# Side-chain chemistry at a helical site on a SiaB family kinase

A surface that mixes hydrophobic and charged side chains poses a double problem: a binder must cover the nonpolar groups while leaving nearby charges with either water or a partner. The target here, a bacterial SiaB family protein kinase, presents such a surface, formed mostly by helices. Every structure and outcome below is computed, and nothing about binding has been measured.

Target sequence: MDSFDVFGFYQYMEKHDVIISFKGKISQKLLISIGDVLKEKLSHKETSQKVVRKVFFIFIELGQNIYQHSFERDFIQENQIATGVLFIRECEEYFTVFAGNIVTPEEAEEIKEQCATINELNKDELKRHYKTKIKQDRADGKVGAGVGLISIVRKAEKPINVSTTPIDEAKTFLVLSVKIDKE

Starting design, a 94-residue minibinder: SARRRYFRSLVRELQRIIEASIRAVRARGSGSEDDDEIDDFLQDLLRTVSQQRGDPSQLAARVQPFIDPLAQFPTMASGVAQLRGVLARVRAAI

Computed backbone of the complex, before any changes:
């Protein structure tokens, strides 16, 4: 008999204001499907359309980081699929979007450094940095490395929080999270 | 390779539409919150489109969600219609 406490899990999510929780293999199509559900849920509340657009954008961008960096990556017909977690909390004054996955310790440190740099930039610096980076990437033929994280901070006007939990010598559990004010 | 050339032409057409929309927003010079938000989303959309490499099935899936926010603005109606027209051709090419 499976003894998993479904009611206890439901209560935990309710206690912590979790409105969406997912663990599993994440593809672009899955991410978009969850995002559409999110948009519909928020459209039935007093959440402004501007905030709904922000939450949706940030959810997609954070979710895409999972399969770009996951240690648990797979490929199906050239499509990246990666195992990770996606959580959204809805508190009275803000939403928080969480994206988590296993990465190498080196990838974790690189992402922490990128986020630390981005988090130190003010609004004007973020705007200039974003425009400059896009122009440079197009000229160099690079695929917008790190530009998605800049875009997240620009839209949220809040820092990206980074949490790392060592698992072993090869694996670190990485969580990126962003608060999005309802006003 | 003909398929890849056609795909690249669709990407360039998307970029042209987005860049024209950016110029139109900036030419208005209104400074409104809507125009600032439109500009931000157009920049993100341009980035997303420009990152696509050679896979028509991924182009439509990655781009469509970022058009939806723009569709909510009346001043983007023509640009959104043009973008959706190109995406319909992407889907038909698959």
């Amino acid at each position: 008999m499976d003894s998993f406490d479904v009611f206890g899990f439901y209560q935990y999510m309710e206690k912590h204001d979790v409105i969406i929780s997912f663990k599993g293999k994440i593809s672009q199509k899955l991410l978009i499907s969850i995002g559409d559900v999110l948009k519909e849920k928020l459209s039935h509340k007093e959440t402004s359309q501007k905030v709904v657009r922000k939450v949706f954008f940030i959810f997609i961008e954070l979710g895409q980081n999972i399969y770009q960096h996951s240690f648990e990556r797979d490929f199906i017909q050239e499509n990246q699929i990666a195992t990770g977690v996606l959580f959204i909390r809805e508190c009275e004054e803000y939403f928080t979007v969480f994206a988590g996955n296993i990465v190498t310790p080196e990838e974790a440190e690189e992402i922490k450094e990128q986020c630390a740099t981005i988090n130190e930039l003010n609004k004007d610096e973020l705007k200039r940095h974003y425009k400059t980076k896009i122009k440079q990437d197009r000229a160099d033929g690079k695929v917008g490395a790190g530009v998605g994280l800049i875009s997240i901070v620009r839209k949220a006007e809040k820092p990206i929080n980074v949490s790392t939990t060592p698992i072993d010598e090869a694996k670190t559990f990485l969580v990126l999270s962003v608060k999005i004010d309802k006003e | 390779s003909a398929r890849r050339r056609y795909f690249r032409s669709l990407v360039r057409e998307l970029q042209r539409i987005i860049e024209a929309s950016i110029r139109a927003v900036r030419a208005r010079g209104s400074g409104s919150e809507d125009d600032d938000e439109i500009d931000d989303f157009l920049q993100d959309l341009l980035r997303t489109v420009s990152q696509q490499r050679g896979d028509p099935s991924q182009l439509a899936a990655r781009v469509q969600p970022f058009i939806d926010p723009l569709a909510q603005f009346p001043t983007m109606a023509s640009g959104v219609a043009q973008l959706r027209g190109v995406l319909a051709r992407v889907r038909a090419a698959i």

Each round applies one or more mutations to the best design so far and is judged against it. Mutations carry forward only when the variant comes out ahead.

## The polar rim

Round 1 tests D55K+R62D. The binder's Asp55 lies in a loop near the like-charged target Glu78, while its Arg62, on helix 3, rests against target Gln28. The pair comes out far behind in the prediction, with no reliable placement on the target. Any benefit from reversing the loop charge seems outweighed, although the two effects cannot be separated.

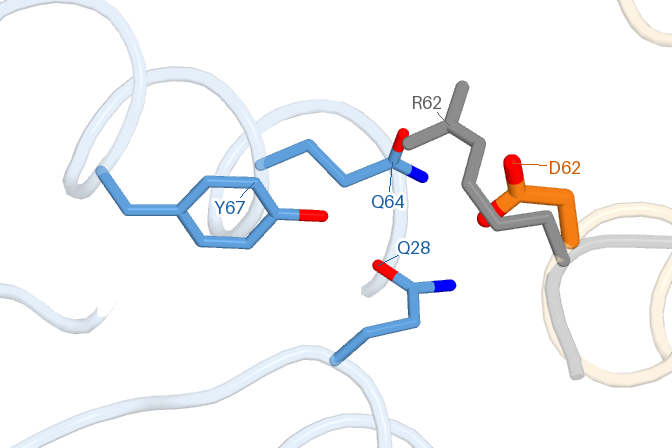
R62D overlaid on the earlier pose near target Gln28, Gln64 and Tyr67, with the old side chain gray, the new one orange and target residues blue. These views use one predicted model apiece and draw its polar contacts as dashes; the text follows the consensus of the predictions, so the two can differ.

In round 2, Q51H replaces a helix 2 glutamine that touches target Val143. The predicted effect is strongly negative. The complex becomes uncertain, perhaps because a rigid imidazole ring fits poorly where a flexible amide sits.

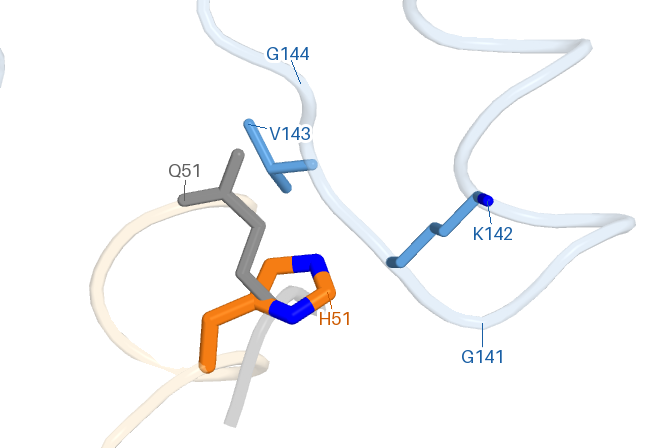
Q51H beside target Gly141, Lys142, Val143 and Gly144.

Round 3 makes Q58Y on helix 3, where the glutamine lies against target Asn79 and hydrogen-bonds to it. The variant falls behind in the prediction. Its contacts cannot be assigned, but the aromatic ring may be too bulky here.

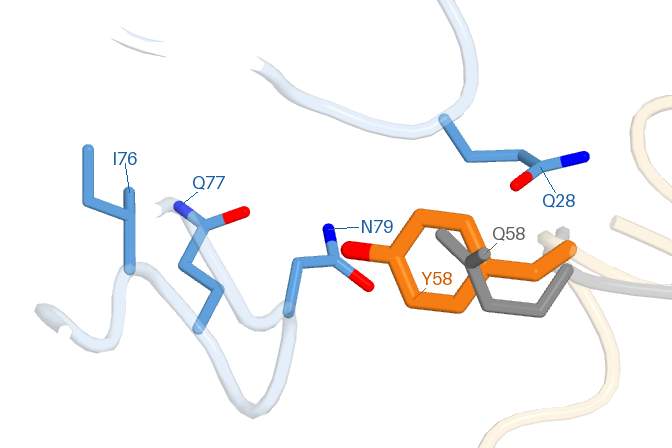
Q58Y on the earlier pose, near target Gln28, Ile76, Gln77 and Asn79.

Round 4 introduces E19P on helix 1, whose glutamate forms a salt bridge with target Arg138. The predicted effect is negative, and no dependable pose emerges. Proline removes the charge and lacks the backbone amide hydrogen that a helix uses, so either change could be responsible.

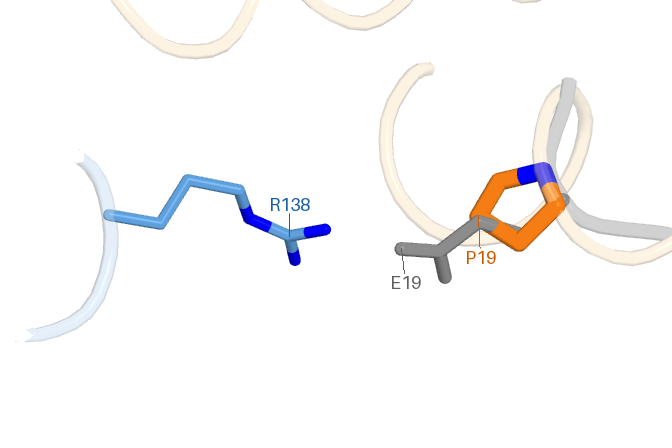
E19P superimposed on the earlier pose beside target Arg138.

## The hydrophobic patch and its surroundings

In round 5, P65Q alters a helix 3 proline seated against target Ile32 and Phe56. Glutamine comes out behind in the prediction. The binder's position is unresolved, and a long polar side chain plausibly suits this close, nonpolar contact poorly.

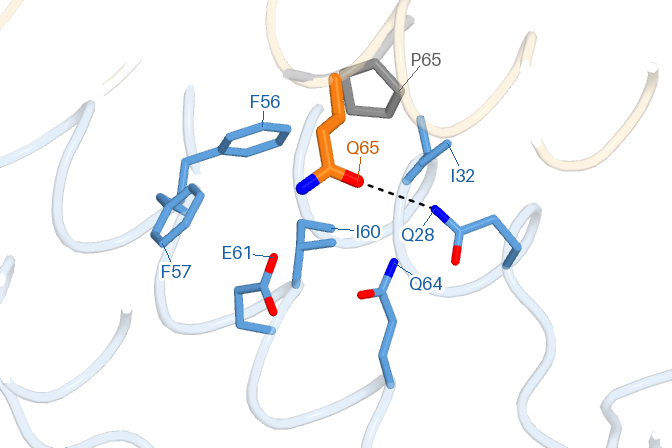
P65Q among target residues including Ile32, Phe56, Phe57 and Ile60.

Round 6 combines E37K+R47A on helix 2. Binder Glu37 pairs with target Arg53, and binder Arg47 pairs with target Glu61 while touching Val147. The predicted effect is large and negative, leaving no trustworthy complex. Neither salt bridge can survive, and lysine may repel Arg53, but each mutation's share is unknown.

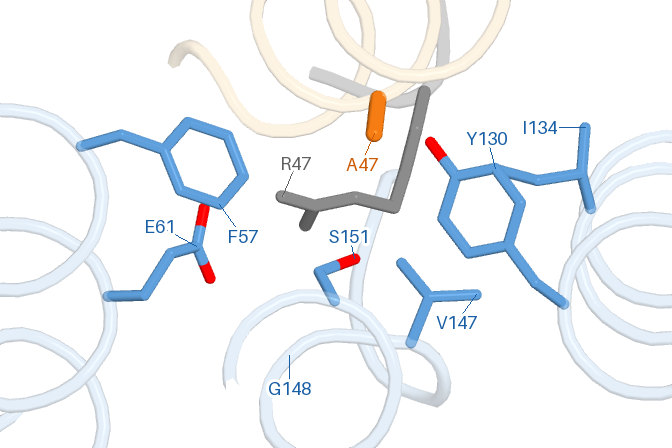
R47A with target residues including Phe57, Glu61, Tyr130 and Val147.

Round 7 changes binder Arg62, the neighbor of target Gln28, by itself through R62I. This design finishes far behind in the prediction and has no settled pose. A short, β-branched hydrocarbon probably cannot reproduce arginine's reach or polarity.

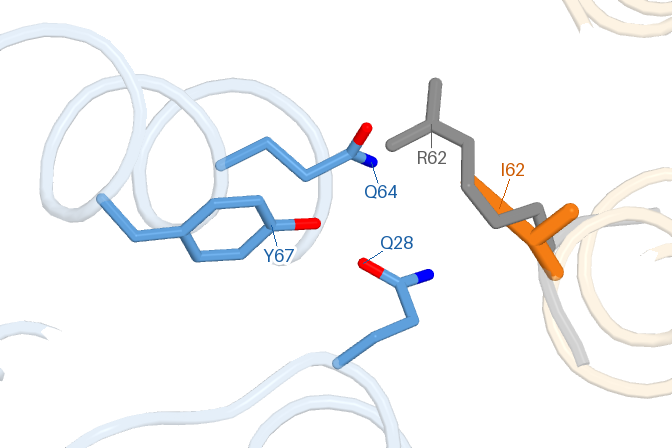
R62I laid over the earlier pose, with target Gln28, Gln64 and Tyr67.

Round 8 tries Q51N, shortening the binder side chain that meets target Val143 by one methylene. The predicted effect is negative, and the placement is again uncertain. Since asparagine keeps the amide and histidine also trails, glutamine's length and flexibility appear to matter.

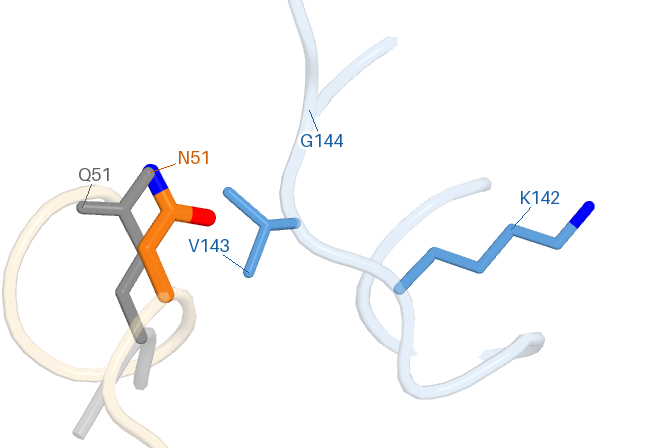
Q51N next to target Lys142, Val143 and Gly144.

With R62F, round 9 puts an aromatic ring where the binder's arginine leans on target Gln28. It comes out behind in the prediction, without interpretable contacts. The loss is milder than with isoleucine, possibly because phenylalanine reaches farther, yet neither supplies a positive tip.

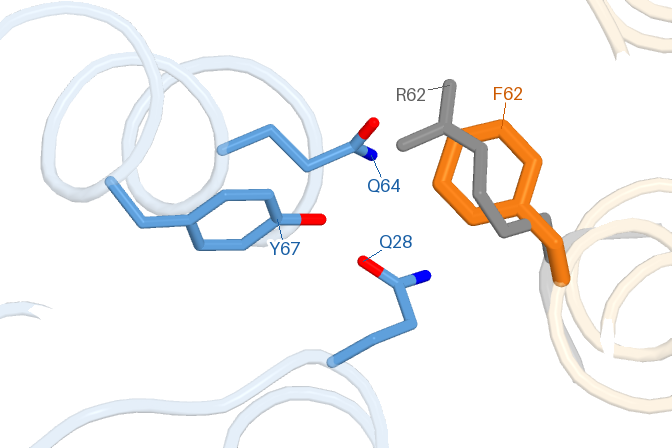
R62F on the earlier pose, facing target Gln28, Gln64 and Tyr67.

Round 10 applies R26Q to a helix 1 arginine close to target Lys131, another positive charge. The predicted effect is negative, and the binder cannot be placed reliably. Removing a repulsion would be expected to help, so the contacts do not explain this result.

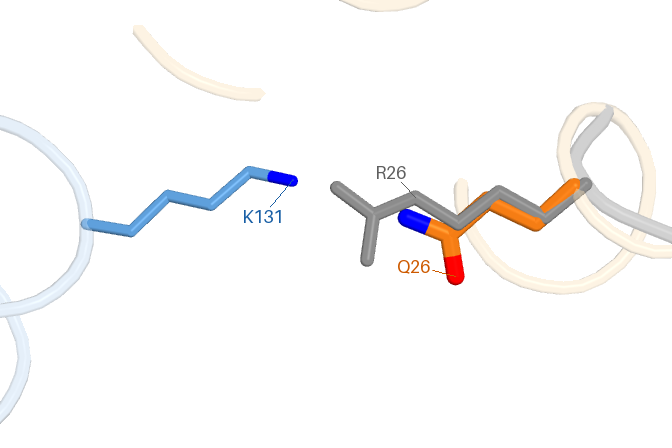
R26Q overlaid on the earlier pose near target Lys131.

Round 11 tests D36E+P65S. The binder's Asp36, on helix 2, has no consistent target contact, while its Pro65 meets target Ile32 and Phe56. The pair comes out ahead in the prediction, and both mutations carry forward. Binder Glu36 still lacks a steady partner, and Ser65 keeps the proline's neighbors. Elsewhere, binder Ser57 gains a hydrogen bond to target Lys29 and binder Arg62 a salt bridge to target Glu61, while the binder loses its Phe41 contact with target Lys155 and its Gln58 hydrogen bond to target Asn79. A small residue free of proline's backbone constraint may let helix 3 settle better, but neither mutation is tested alone.

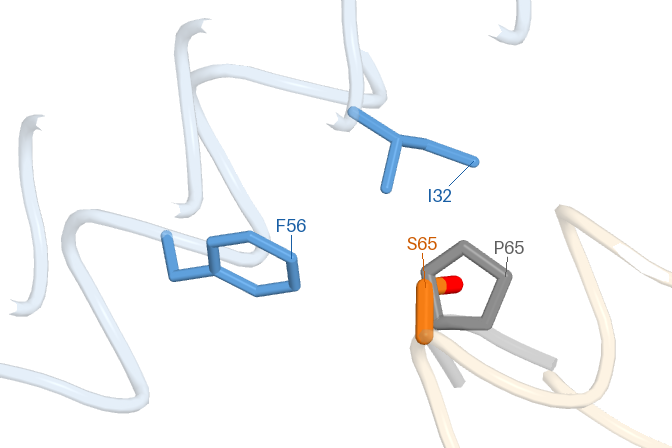
P65S against target Ile32 and Phe56.

Round 12 makes F41D+R47T on helix 2. Binder Phe41 lies against target Arg53 and Phe57, and binder Arg47 still engages target Glu61 and Val147. The prediction puts the variant far behind, with no credible pose. Placing a carboxylate on an aromatic surface and removing a salt bridge could each be costly.

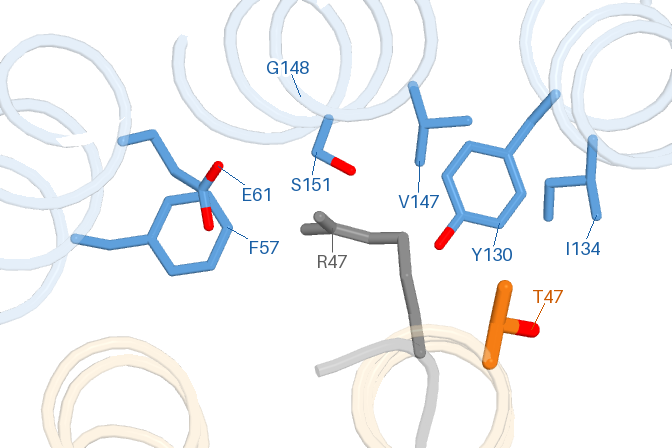
R47T near target residues including Phe57, Glu61, Ile134 and Val147.

In round 13, S65D adds a charge where the binder's serine touches target Ile32 and Phe56. The predicted effect is strongly negative, and the interface is no longer well defined. Aspartate would probably have to shed water beside these nonpolar groups, and the target's Asp36 may repel it.

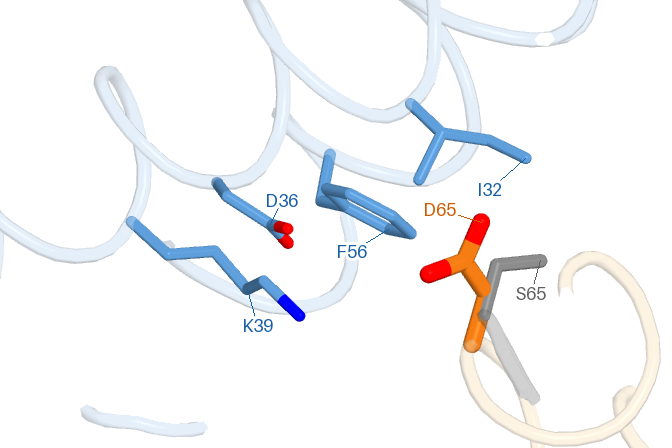
S65D with target Ile32, Asp36, Lys39 and Phe56.

## The middle of helix 2

Round 14 reverses a charge with D44K. Binder Asp44 touches target Phe57, hydrogen-bonds to target Tyr130 and Ser151, and pairs with target Lys155. Lysine comes out ahead in the prediction and joins the best design so far. The pose shifts, and Lys44 lies along target Phe57 and Glu61, forming a salt bridge with the latter and a hydrogen bond to target Gln64. Binder Glu36 now pairs with target Lys127, and binder Asp40 settles against target Phe57 and Lys155. Binder Ser57 gives up its bond to target Lys29, and binder Arg62 its links to target Glu61 and Gln64. A longer, partly aliphatic side chain probably suits the space beside Phe57 and Glu61 better than a short acid does.

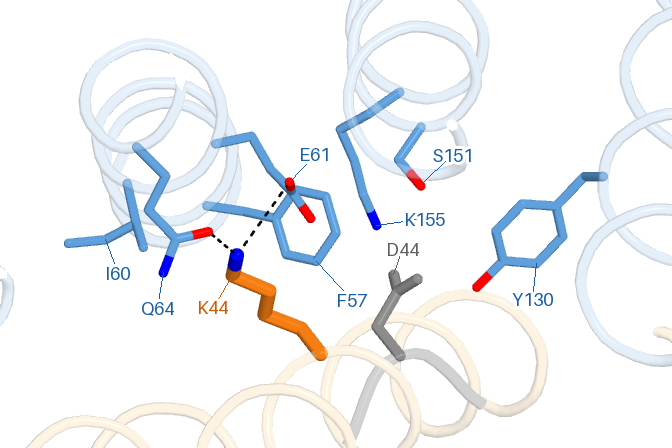
D44K amid target residues including Phe57, Glu61, Gln64, Tyr130 and Lys155.

Round 15 introduces T48L one helical turn along, where threonine only grazes target Gln28 and Gln64. The predicted effect is positive, and the mutation is retained. Leu48 now rests against target Gln28. Binder Ser65 gains a hydrogen bond to target Lys39 and binder Gln72 packs against target Gln49, although binder Arg47 loses its salt bridge to target Glu61. Leucine's greater reach and stronger helix preference may both contribute.

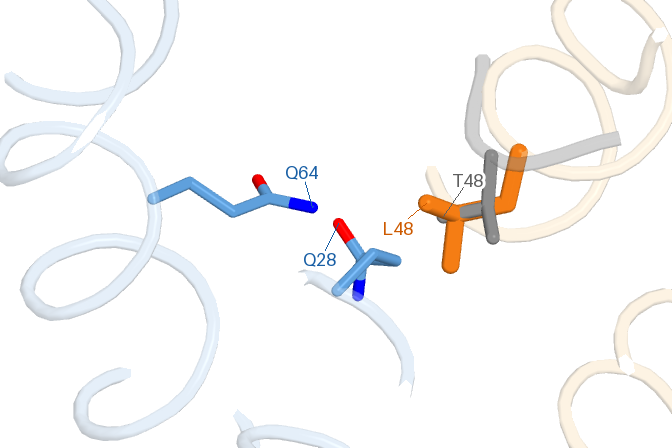
T48L beside target Gln28 and Gln64.

In round 16, K44L replaces the lysine that contacts target Phe57, Glu61 and Gln64. The prediction is essentially level, so lysine stays. Leu44 fits against target Phe57, Ile60 and Glu61. Binder Arg47 recovers its bridge to Glu61 and binder Leu48 reaches Gln64, while binder Gln43 leaves target Ile134. The positive charge at position 44 thus seems dispensable, perhaps because nonpolar packing and Arg47 compensate.

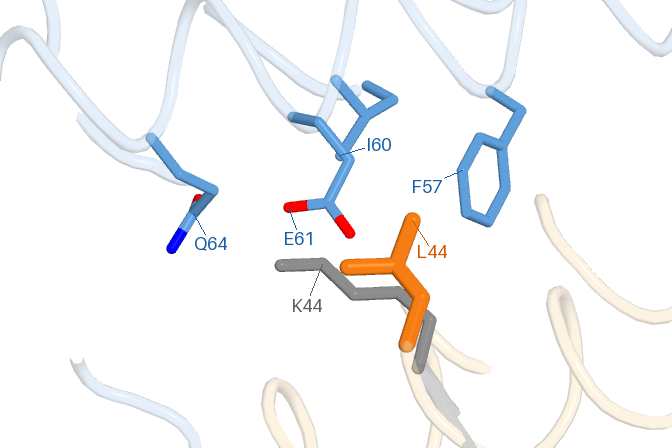
K44L with target Phe57, Ile60, Glu61 and Gln64.

## The two ends of helix 3

Round 17 tests Q58W, with the binder's glutamine now lying against target Lys29. Tryptophan comes out behind in the prediction. It spreads across target Gln28, Lys29 and Ile32, and binder Phe66 reaches target Ile60, but the binder loses its Ser65 hydrogen bond to target Lys39 and its Gln43 contact with target Ile134. As with tyrosine, a large ring may disturb the seating of the helix.

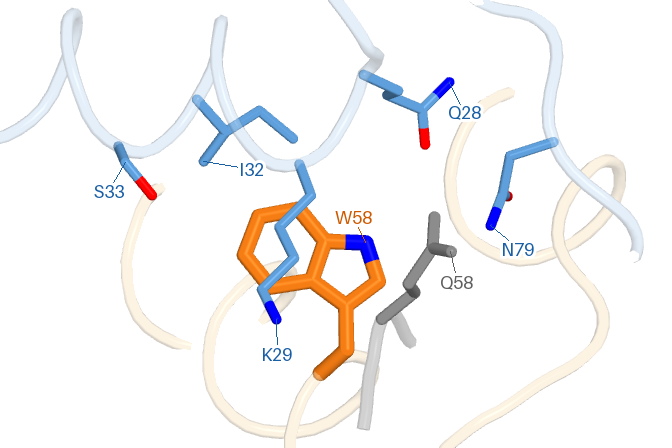
Q58W near target Gln28, Lys29, Ile32, Ser33 and Asn79.

Round 18 makes Q72E at the other end, where the glutamine touches and hydrogen-bonds to target Gln49 and Arg53. The predicted effect is large and negative. Glu72 keeps the bond to Gln49 and forms a salt bridge with Arg53, and binder Phe66 and Pro69 add nonpolar contacts, but binder Ser65 and Asp68 both lose their polar links to target Lys39. The new ion pair may draw helix 3 away from that lysine, at a cost greater than the local gain.

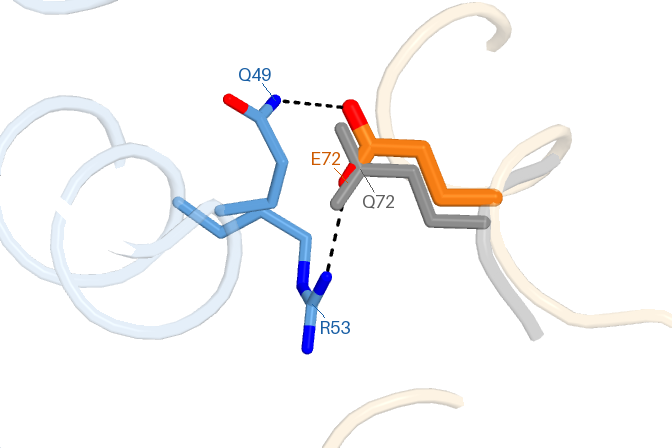
Q72E alongside target Gln49 and Arg53.

## What the target asks of a binder

The best design overall carries D36E+D44K+T48L+P65S and comes out far ahead of the start in the prediction, with a confidently modelled interface.

Its sequence: SARRRYFRSLVRELQRIIEASIRAVRARGSGSEDDEEIDDFLQKLLRLVSQQRGDPSQLAARVQSFIDPLAQFPTMASGVAQLRGVLARVRAAI

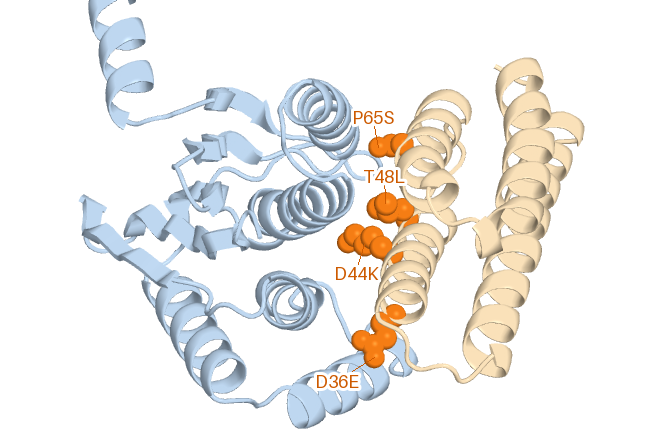
The whole final complex, with the target pale blue, the binder pale orange and side chains that differ from the start as orange spheres.

The predictions favor a binder whose helices 2 and 3 cover target Phe56 and Phe57, here with binder Phe41, Phe66 and an aliphatic stretch at position 44, from either lysine or leucine. They also favor leucine at binder position 48, against target Gln28, and a small, neutral residue at 65, beside target Ile32.

Around this center, the favored design matches charges: binder Glu33 meets target Lys50, Glu36 meets target Lys127, Glu37 meets target Arg53, Asp40 meets target Arg154 and Lys155, and Asp68 meets target Lys39. None of these pairings is tested in isolation. Among the residues tried, the predictions prefer arginine at binder positions 26 and 62 and glutamine at 51, 58 and 72.

On the binder, they disfavor large aromatics at 58, hydrophobic replacements at 62, glutamine or aspartate at 65, glutamate at 72 and proline at 19, as well as losing Arg47 together with Glu37 or Phe41. An added salt bridge or a broader contact is no guarantee of stronger predicted binding, so each mutation is best judged by what happens across the whole interface.